Designing a nanobody against a TetR/AcrR family regulator

The target is a TetR/AcrR family transcriptional regulator from Bacteroidota: MEDKEVKDKILAGSEALFMKYGIRSVSMDDIARHLSVSKKTLYQHFADKDELVTVMSQEHMKRDIKEYEQIERESENSIDELNKISVRLRCDMEEMNPSLLFDLQKFHPKAWALWQQHKSESIMSSIVRNLNQGISEGYFREDIHPEVLALSRLILIESAFDERIFPKDKFNLAQVQSQFFDHFVYGLCTDKGRKLYQKYKDHSDQPNKPIHKTTKHESIL

The starting nanobody, numbered sequentially like the target, is: QVQLVESGGGVVQAGGSLRLSCAASGSTFNTYPMAWYRQAPGNVRRLVAAINRFGKPINYEDSVRGRFTISRDNAENTVSLQMNSLKPEDTAIYYCNVAGGSRSRYLGDRSWGQGTQVTVSS

Folding the sequences together gives this model.
Amino acid sequence: MEDKEVKDKILAGSEALFMKYGIRSVSMDDIARHLSVSKKTLYQHFADKDELVTVMSQEHMKRDIKEYEQIERESENSIDELNKISVRLRCDMEEMNPSLLFDLQKFHPKAWALWQQHKSESIMSSIVRNLNQGISEGYFREDIHPEVLALSRLILIESAFDERIFPKDKFNLAQVQSQFFDHFVYGLCTDKGRKLYQKYKDHSDQPNKPIHKTTKHESIL
Amino acid sequence: QVQLVESGGGVVQAGGSLRLSCAASGSTFNTYPMAWYRQAPGNVRRLVAAINRFGKPINYEDSVRGRFTISRDNAENTVSLQMNSLKPEDTAIYYCNVAGGSRSRYLGDRSWGQGTQVTVSS
């Protein structure tokens, strides 16, 4: 019980540091100091940083699946679902270090493989399901190809992290992702769907808090 | 692939009721929204009602709103359509399937069952 509580504290605190500063920038010493745990305690739970990053990534993806399922359950329709997802993503990306994806790919192949699997299995099926649901609701055009558009969505999400395409001195990650999301949604819509999405956007144009409870972030930090 | 078997059709007088049932196999039933479609003679198959994977109805054709109720039982892998206040224009073959557009090729071509005939006499 207390051993699990220490491990969970290490995972949550490490995730917060990595998201903010990037994985490469944060040493095991930095983590121990920030969380006020001994290095001995840290290494009792994780043999090295790669294991910590791998386990942290697994736990992060488990939470993502649950959170997106809850958004789906609470949403009135496929447009409402997309709007709630966009609000959450905007808030997450405003705090995220853009080097995170590159650091995983280059230095943590186990965690990178978990991300690739999560993307191809969980995220793809969720987008395809949302699009098909919206077609049946009359909000998305019947002539769209859900699998093609889901793949293009994922490609664009990842491209926003690429410094060669979107240099940080010219582009903000959250703003790029927000533009891509709007483009994606407006391209899906019937006239009925466009009006509903615009209605949600008008309500959300002002700076908003995440639609997710902040308690989860506070427990990590 | 999902295999779907529709049942519960029949002949009924106007104003009557029928309950259609759709038995589905495969794990995709619980992960996808489901729908009832109908095809009257000489017409294209069109959506009648749709329901999300949590059992919340997400659409009804305007002509059936208030008269038909879609429901699902994920434990039994069934989708049902309760049809009340039936009218002669409801006469059609009724089909169930995964909800979605006709262009979703990567879900596989949606396999259509034989359907179940509903005939409403005046």

All structures and binding effects here are inferred by computation rather than observed.

We begin with R53H and N59Q in the binder's CDR2, and the modelled interface deteriorates sharply. Arg53 had formed a salt bridge with the target's Glu72, while Asn59 hydrogen-bonded to the backbone of Ser136 and lay against Glu137. Histidine is shorter than arginine and mostly neutral, and glutamine moves the amide outward. Either could upset these contacts, but the candidate has no reliable pose to inspect.

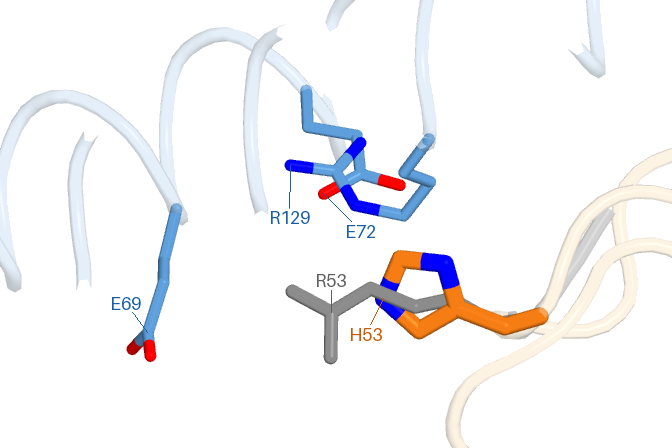
R53H near the target's Glu69, Glu72 and Arg129, with the old side chain gray, the new one orange and target residues blue. In every panel, a dashed line is a polar contact in that particular model; the description keeps to bonds found in a majority of the models.

Next come G100D and S104N in CDR3, which fall far behind in the prediction. The binder's Gly100 had offered a backbone hydrogen bond to the target's Ser136, and Ser104 rested on Pro146. Aspartate may be unwelcome in a loop facing an acidic region, or asparagine may fit poorly. With the placement uncertain, we cannot tell.

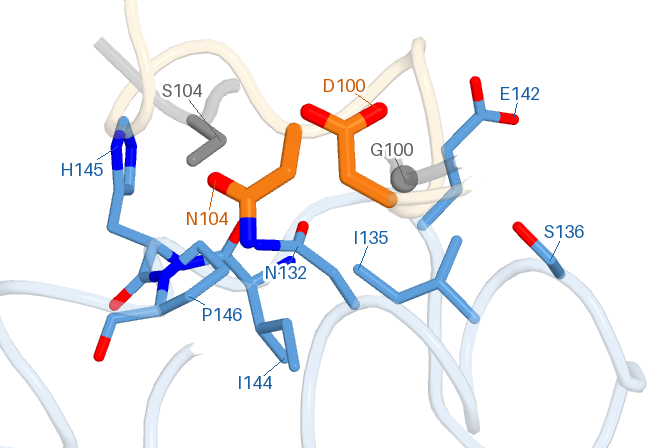
S104N and G100D, overlaid on the earlier pose, around the target's Asn132, Ser136 and Pro146.

Pairing T31H in CDR1 with S104R gives a candidate that is greatly inferior by the score. The binder's Thr31 had only grazed the target's Arg129. Arginine at 104 might seem suited to the nearby glutamates, but it is much bulkier than the serine against Pro146. No dependable pose emerges.

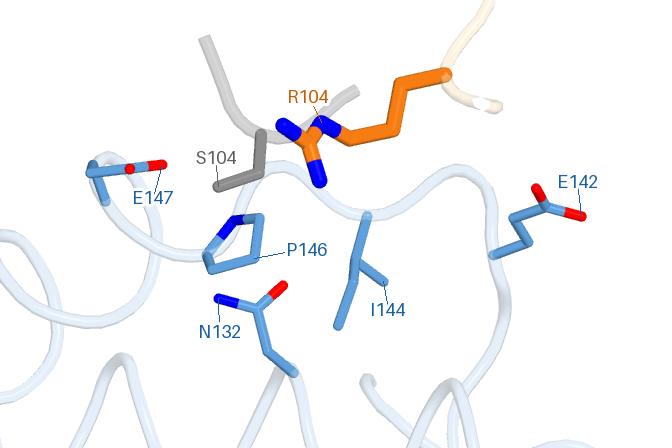
S104R, overlaid on the earlier pose, near the target's Glu142, Pro146 and Glu147.

With S104Y and L107R in CDR3, the design comes out behind in the prediction. The new Tyr104 lies against the target's Ile144 and His145 instead of Pro146, and position 107 gives up a faint touch on Asn132. The binder shifts: its Lys56 gains a hydrogen bond to the backbone of Glu74, but Arg53 loses its packing on Glu72, as does Ile58 on Glu137. Accommodating the ring may come at CDR2's expense.

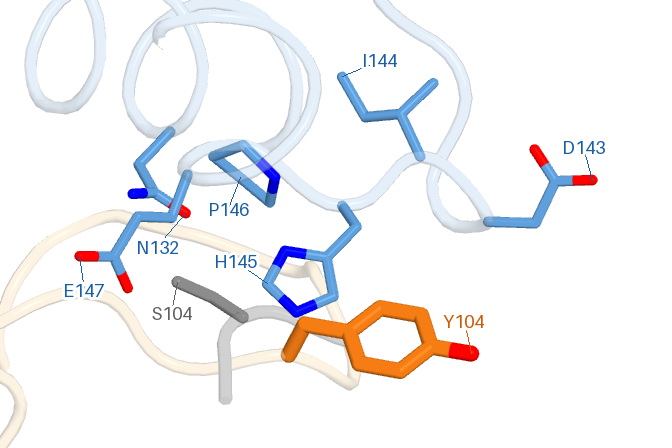
S104Y among the target's Ile144, His145 and Pro146.

Now take N52L in CDR2 with S102W and R105K in CDR3. The modelled interface deteriorates severely, and the binder finds no convincing placement. The original residues merely brushed the target's Gln133, Glu142 and Glu147, respectively, so lost contacts explain little. Perhaps the bulky tryptophan crowds the loop.

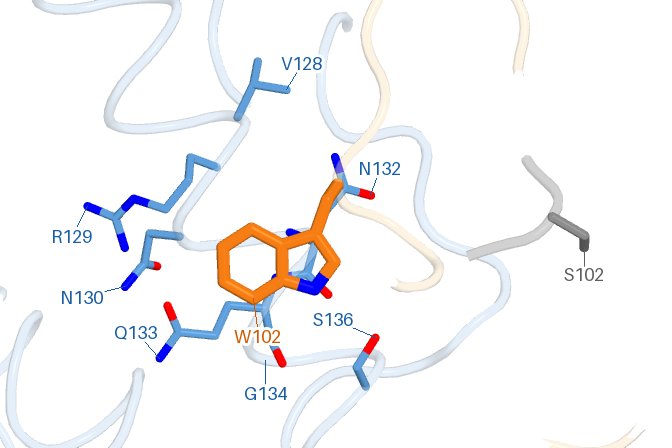
S102W, overlaid on the earlier pose, near the target's Arg129, Asn132 and Gln133.

R53H returns, this time with L107R, and lands far behind in the prediction, without a trustworthy pose. The binder's Leu107 had hardly met the target, and the candidate with Arg107 and Tyr104 still held a pose. Suspicion therefore falls on losing the salt bridge from Arg53 to the target's Glu72. The starting design remains the baseline.

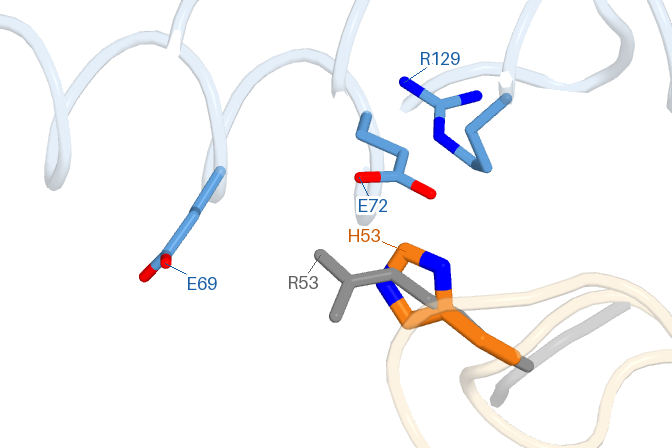
R53H beside the target's Glu69, Glu72 and Arg129.

We turn to A99L and G100R in CDR3, and the modelled interface improves. Where the binder's Ala99 only skimmed the target's Asn132 and Ser136, leucine settles against Gln133 and Ser136. Arg100 lacks glycine's backbone hydrogen bond and just brushes Asn132, and Arg53 loses its packing on Glu72. Leucine's better coverage of the helix plausibly outweighs these losses, although the replacements are not tested separately. Both enter the baseline.

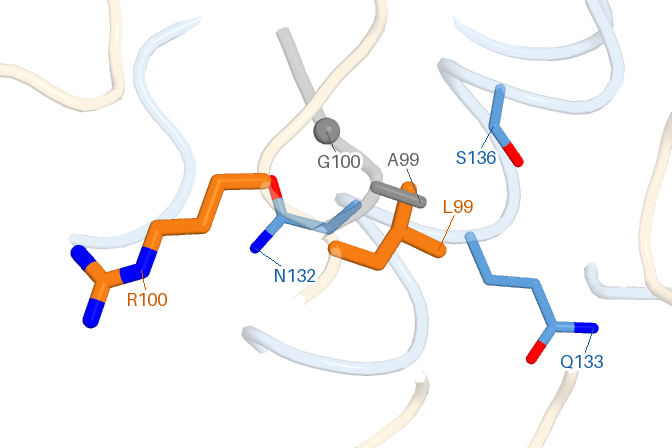
A99L and G100R facing the target's Asn132, Gln133 and Ser136.

Against this baseline, F54K in CDR2 with L99V and R100G is far inferior by the score, and its pose is unresolved. The binder's Phe54 had covered the target's Glu69, Glu72 and Arg73. Lysine could complement the glutamates, but it lacks a flat face to lay across their side-chain carbons. Valine also has less reach than leucine, while position 100 simply reverts.

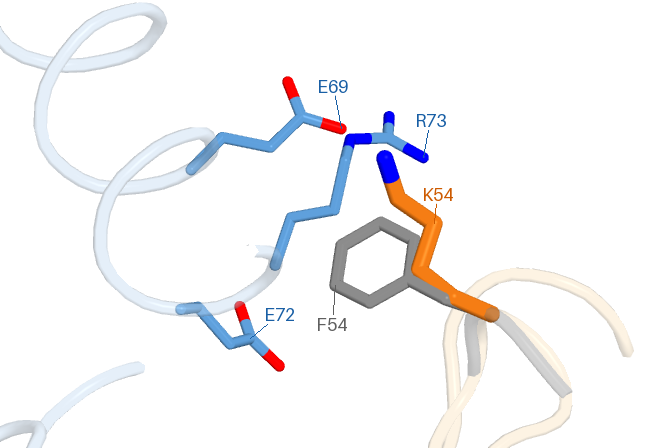
F54K, overlaid on the earlier pose, by the target's Glu69, Glu72 and Arg73.

The combination of T28S in CDR1 with S102P and L107G in CDR3 comes out ahead in the prediction. Binder positions 28 and 107 have no lasting target contact before or after, and proline actually forfeits Ser102's hydrogen bond to the target's Glu142. The gains lie next door: the binder's Arg103 now packs against Asp143 and hydrogen-bonds to its backbone, and Ser104 regains Pro146. Rigid proline and flexible glycine may help the loop adopt a suitable shape. All three replacements carry forward.

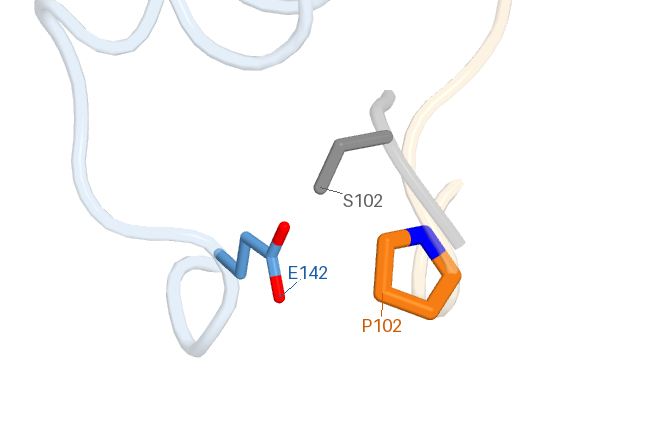
S102P beside the target's Glu142, with the old binder overlaid on the new pose.

Under F54W, P102Q and R103Q, the modelled interface deteriorates badly. Tryptophan covers the same target residues as phenylalanine, and Gln102 rests on Glu142. But where the binder's Arg103 ran along the target's Asp143, Ile144 and His145, glutamine only grazes Asn132. The pose moves, bringing Arg53 against Glu69 while Leu99 loses Ser136 and Ser104 loses Asn132 and Pro146. This suggests that the long, positive arginine helps anchor CDR3.

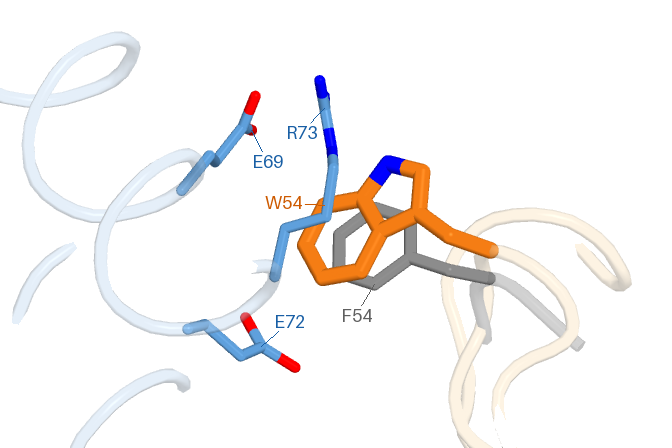
F54W against the target's Glu69, Glu72 and Arg73.

Consider R53Y, S104L and Y106V, which together finish far behind in the prediction, with no credible pose. Tyrosine cannot reproduce the salt bridge to the target's Glu72. Leucine lacks the hydroxyl of the binder's Ser104, which in this baseline hydrogen-bonds to Asn132 and Glu147. Valine removes the ring that Tyr106 laid against Val128 and Arg129. Any of these could matter.

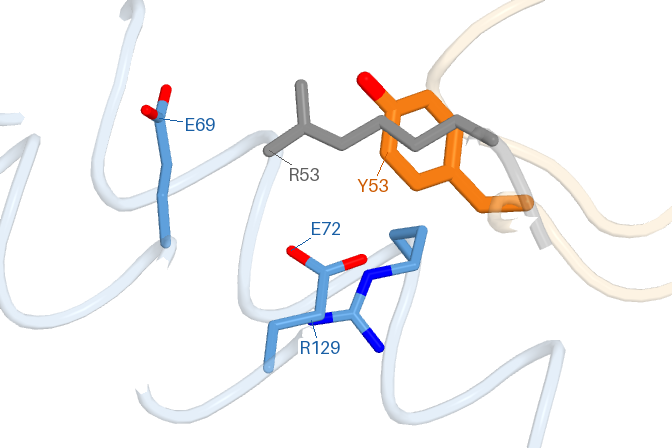
R53Y near the target's Glu69, Glu72 and Arg129.

P33S in CDR1 and R110N in CDR3 yield a candidate that is superior by the score. The binder's Pro33 had pressed against the target's Arg129, which serine scarcely reaches, and position 110 makes no consistent contact either way. The contacts do not explain the gain, but both replacements join the baseline.

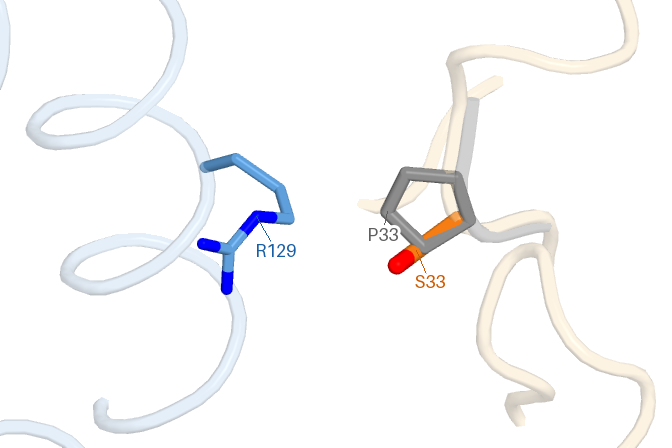
P33S next to the target's Arg129.

When L99Y accompanies R105Y, the modelled interface deteriorates steeply and the pose becomes uncertain. The binder's Leu99 had sat against the target's Ser136, where a ring may be too large. Arg105 bonded to Glu147 through its backbone, which tyrosine could also do, although the positive charge near that glutamate disappears.

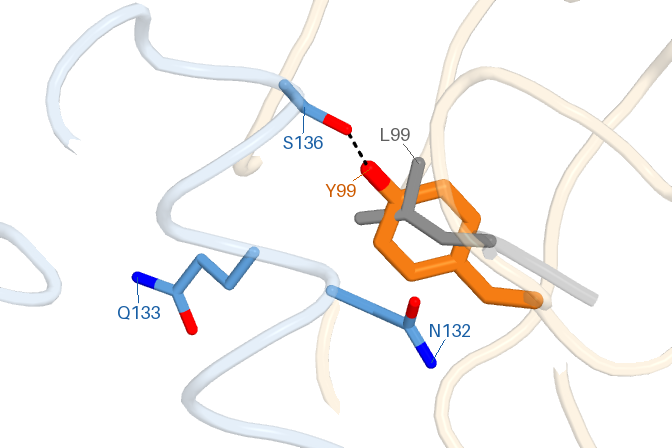
L99Y facing the target's Asn132, Gln133 and Ser136.

F54G with L99R proves much inferior by the score, again without a reliable pose. Glycine removes the ring covering the target's Glu69, Glu72 and Arg73, and arginine puts a long, charged chain where leucine met Ser136. Both packing sites are probably compromised.

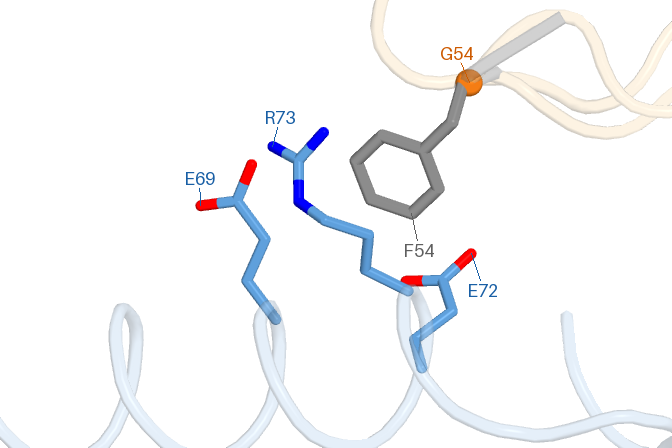
F54G, overlaid on the earlier pose, by the target's Glu69, Glu72 and Arg73.

The best design thus carries T28S, P33S, A99L, G100R, S102P, L107G and R110N. It comes out far ahead of the start in the prediction, with a confidently modelled interface.

Its sequence is: QVQLVESGGGVVQAGGSLRLSCAASGSSFNTYSMAWYRQAPGNVRRLVAAINRFGKPINYEDSVRGRFTISRDNAENTVSLQMNSLKPEDTAIYYCNVLRGPRSRYGGDNSWGQGTQVTVSS

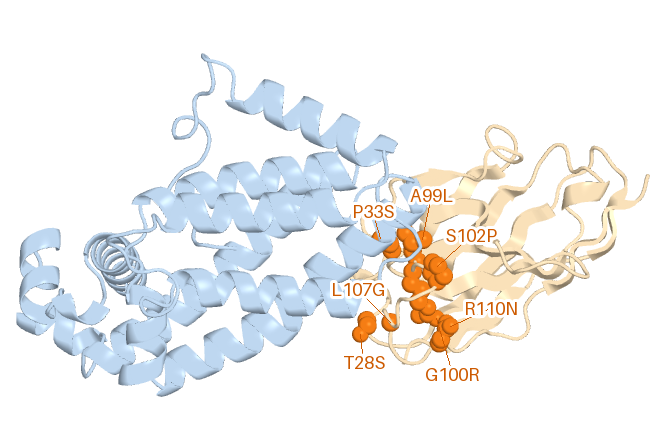
The final complex, with the target pale blue, the binder pale orange and side chains differing from the start as orange spheres.

So what does this target want? In CDR2, the predictions favor arginine at 53 to pair with the target's Glu72, and an aromatic ring at 54 across Glu69, Glu72 and Arg73. In support, the binder's Lys56 pairs with Glu76, Ile58 lies on Gln133 and Glu137, and Asn59 bonds to the backbone of Ser136.

In CDR3, they favor a medium-sized hydrophobic leucine at 99 against the target's Ser136, and arginine at 103 along Asp143 to His145. A small, polar serine at 104 links Asn132 with Glu147, and tyrosine at 106 covers Val128 and Arg129. Proline at 102 and glycine at 107 may support this arrangement, in which the binder's backbone also bonds to Asn132 and Glu147.

The predictions discourage removing the charge at 53 or 103, losing the ring at 54, enlarging 104, or moving away from leucine at 99. Because every candidate combines replacements, these preferences for individual positions remain inferences.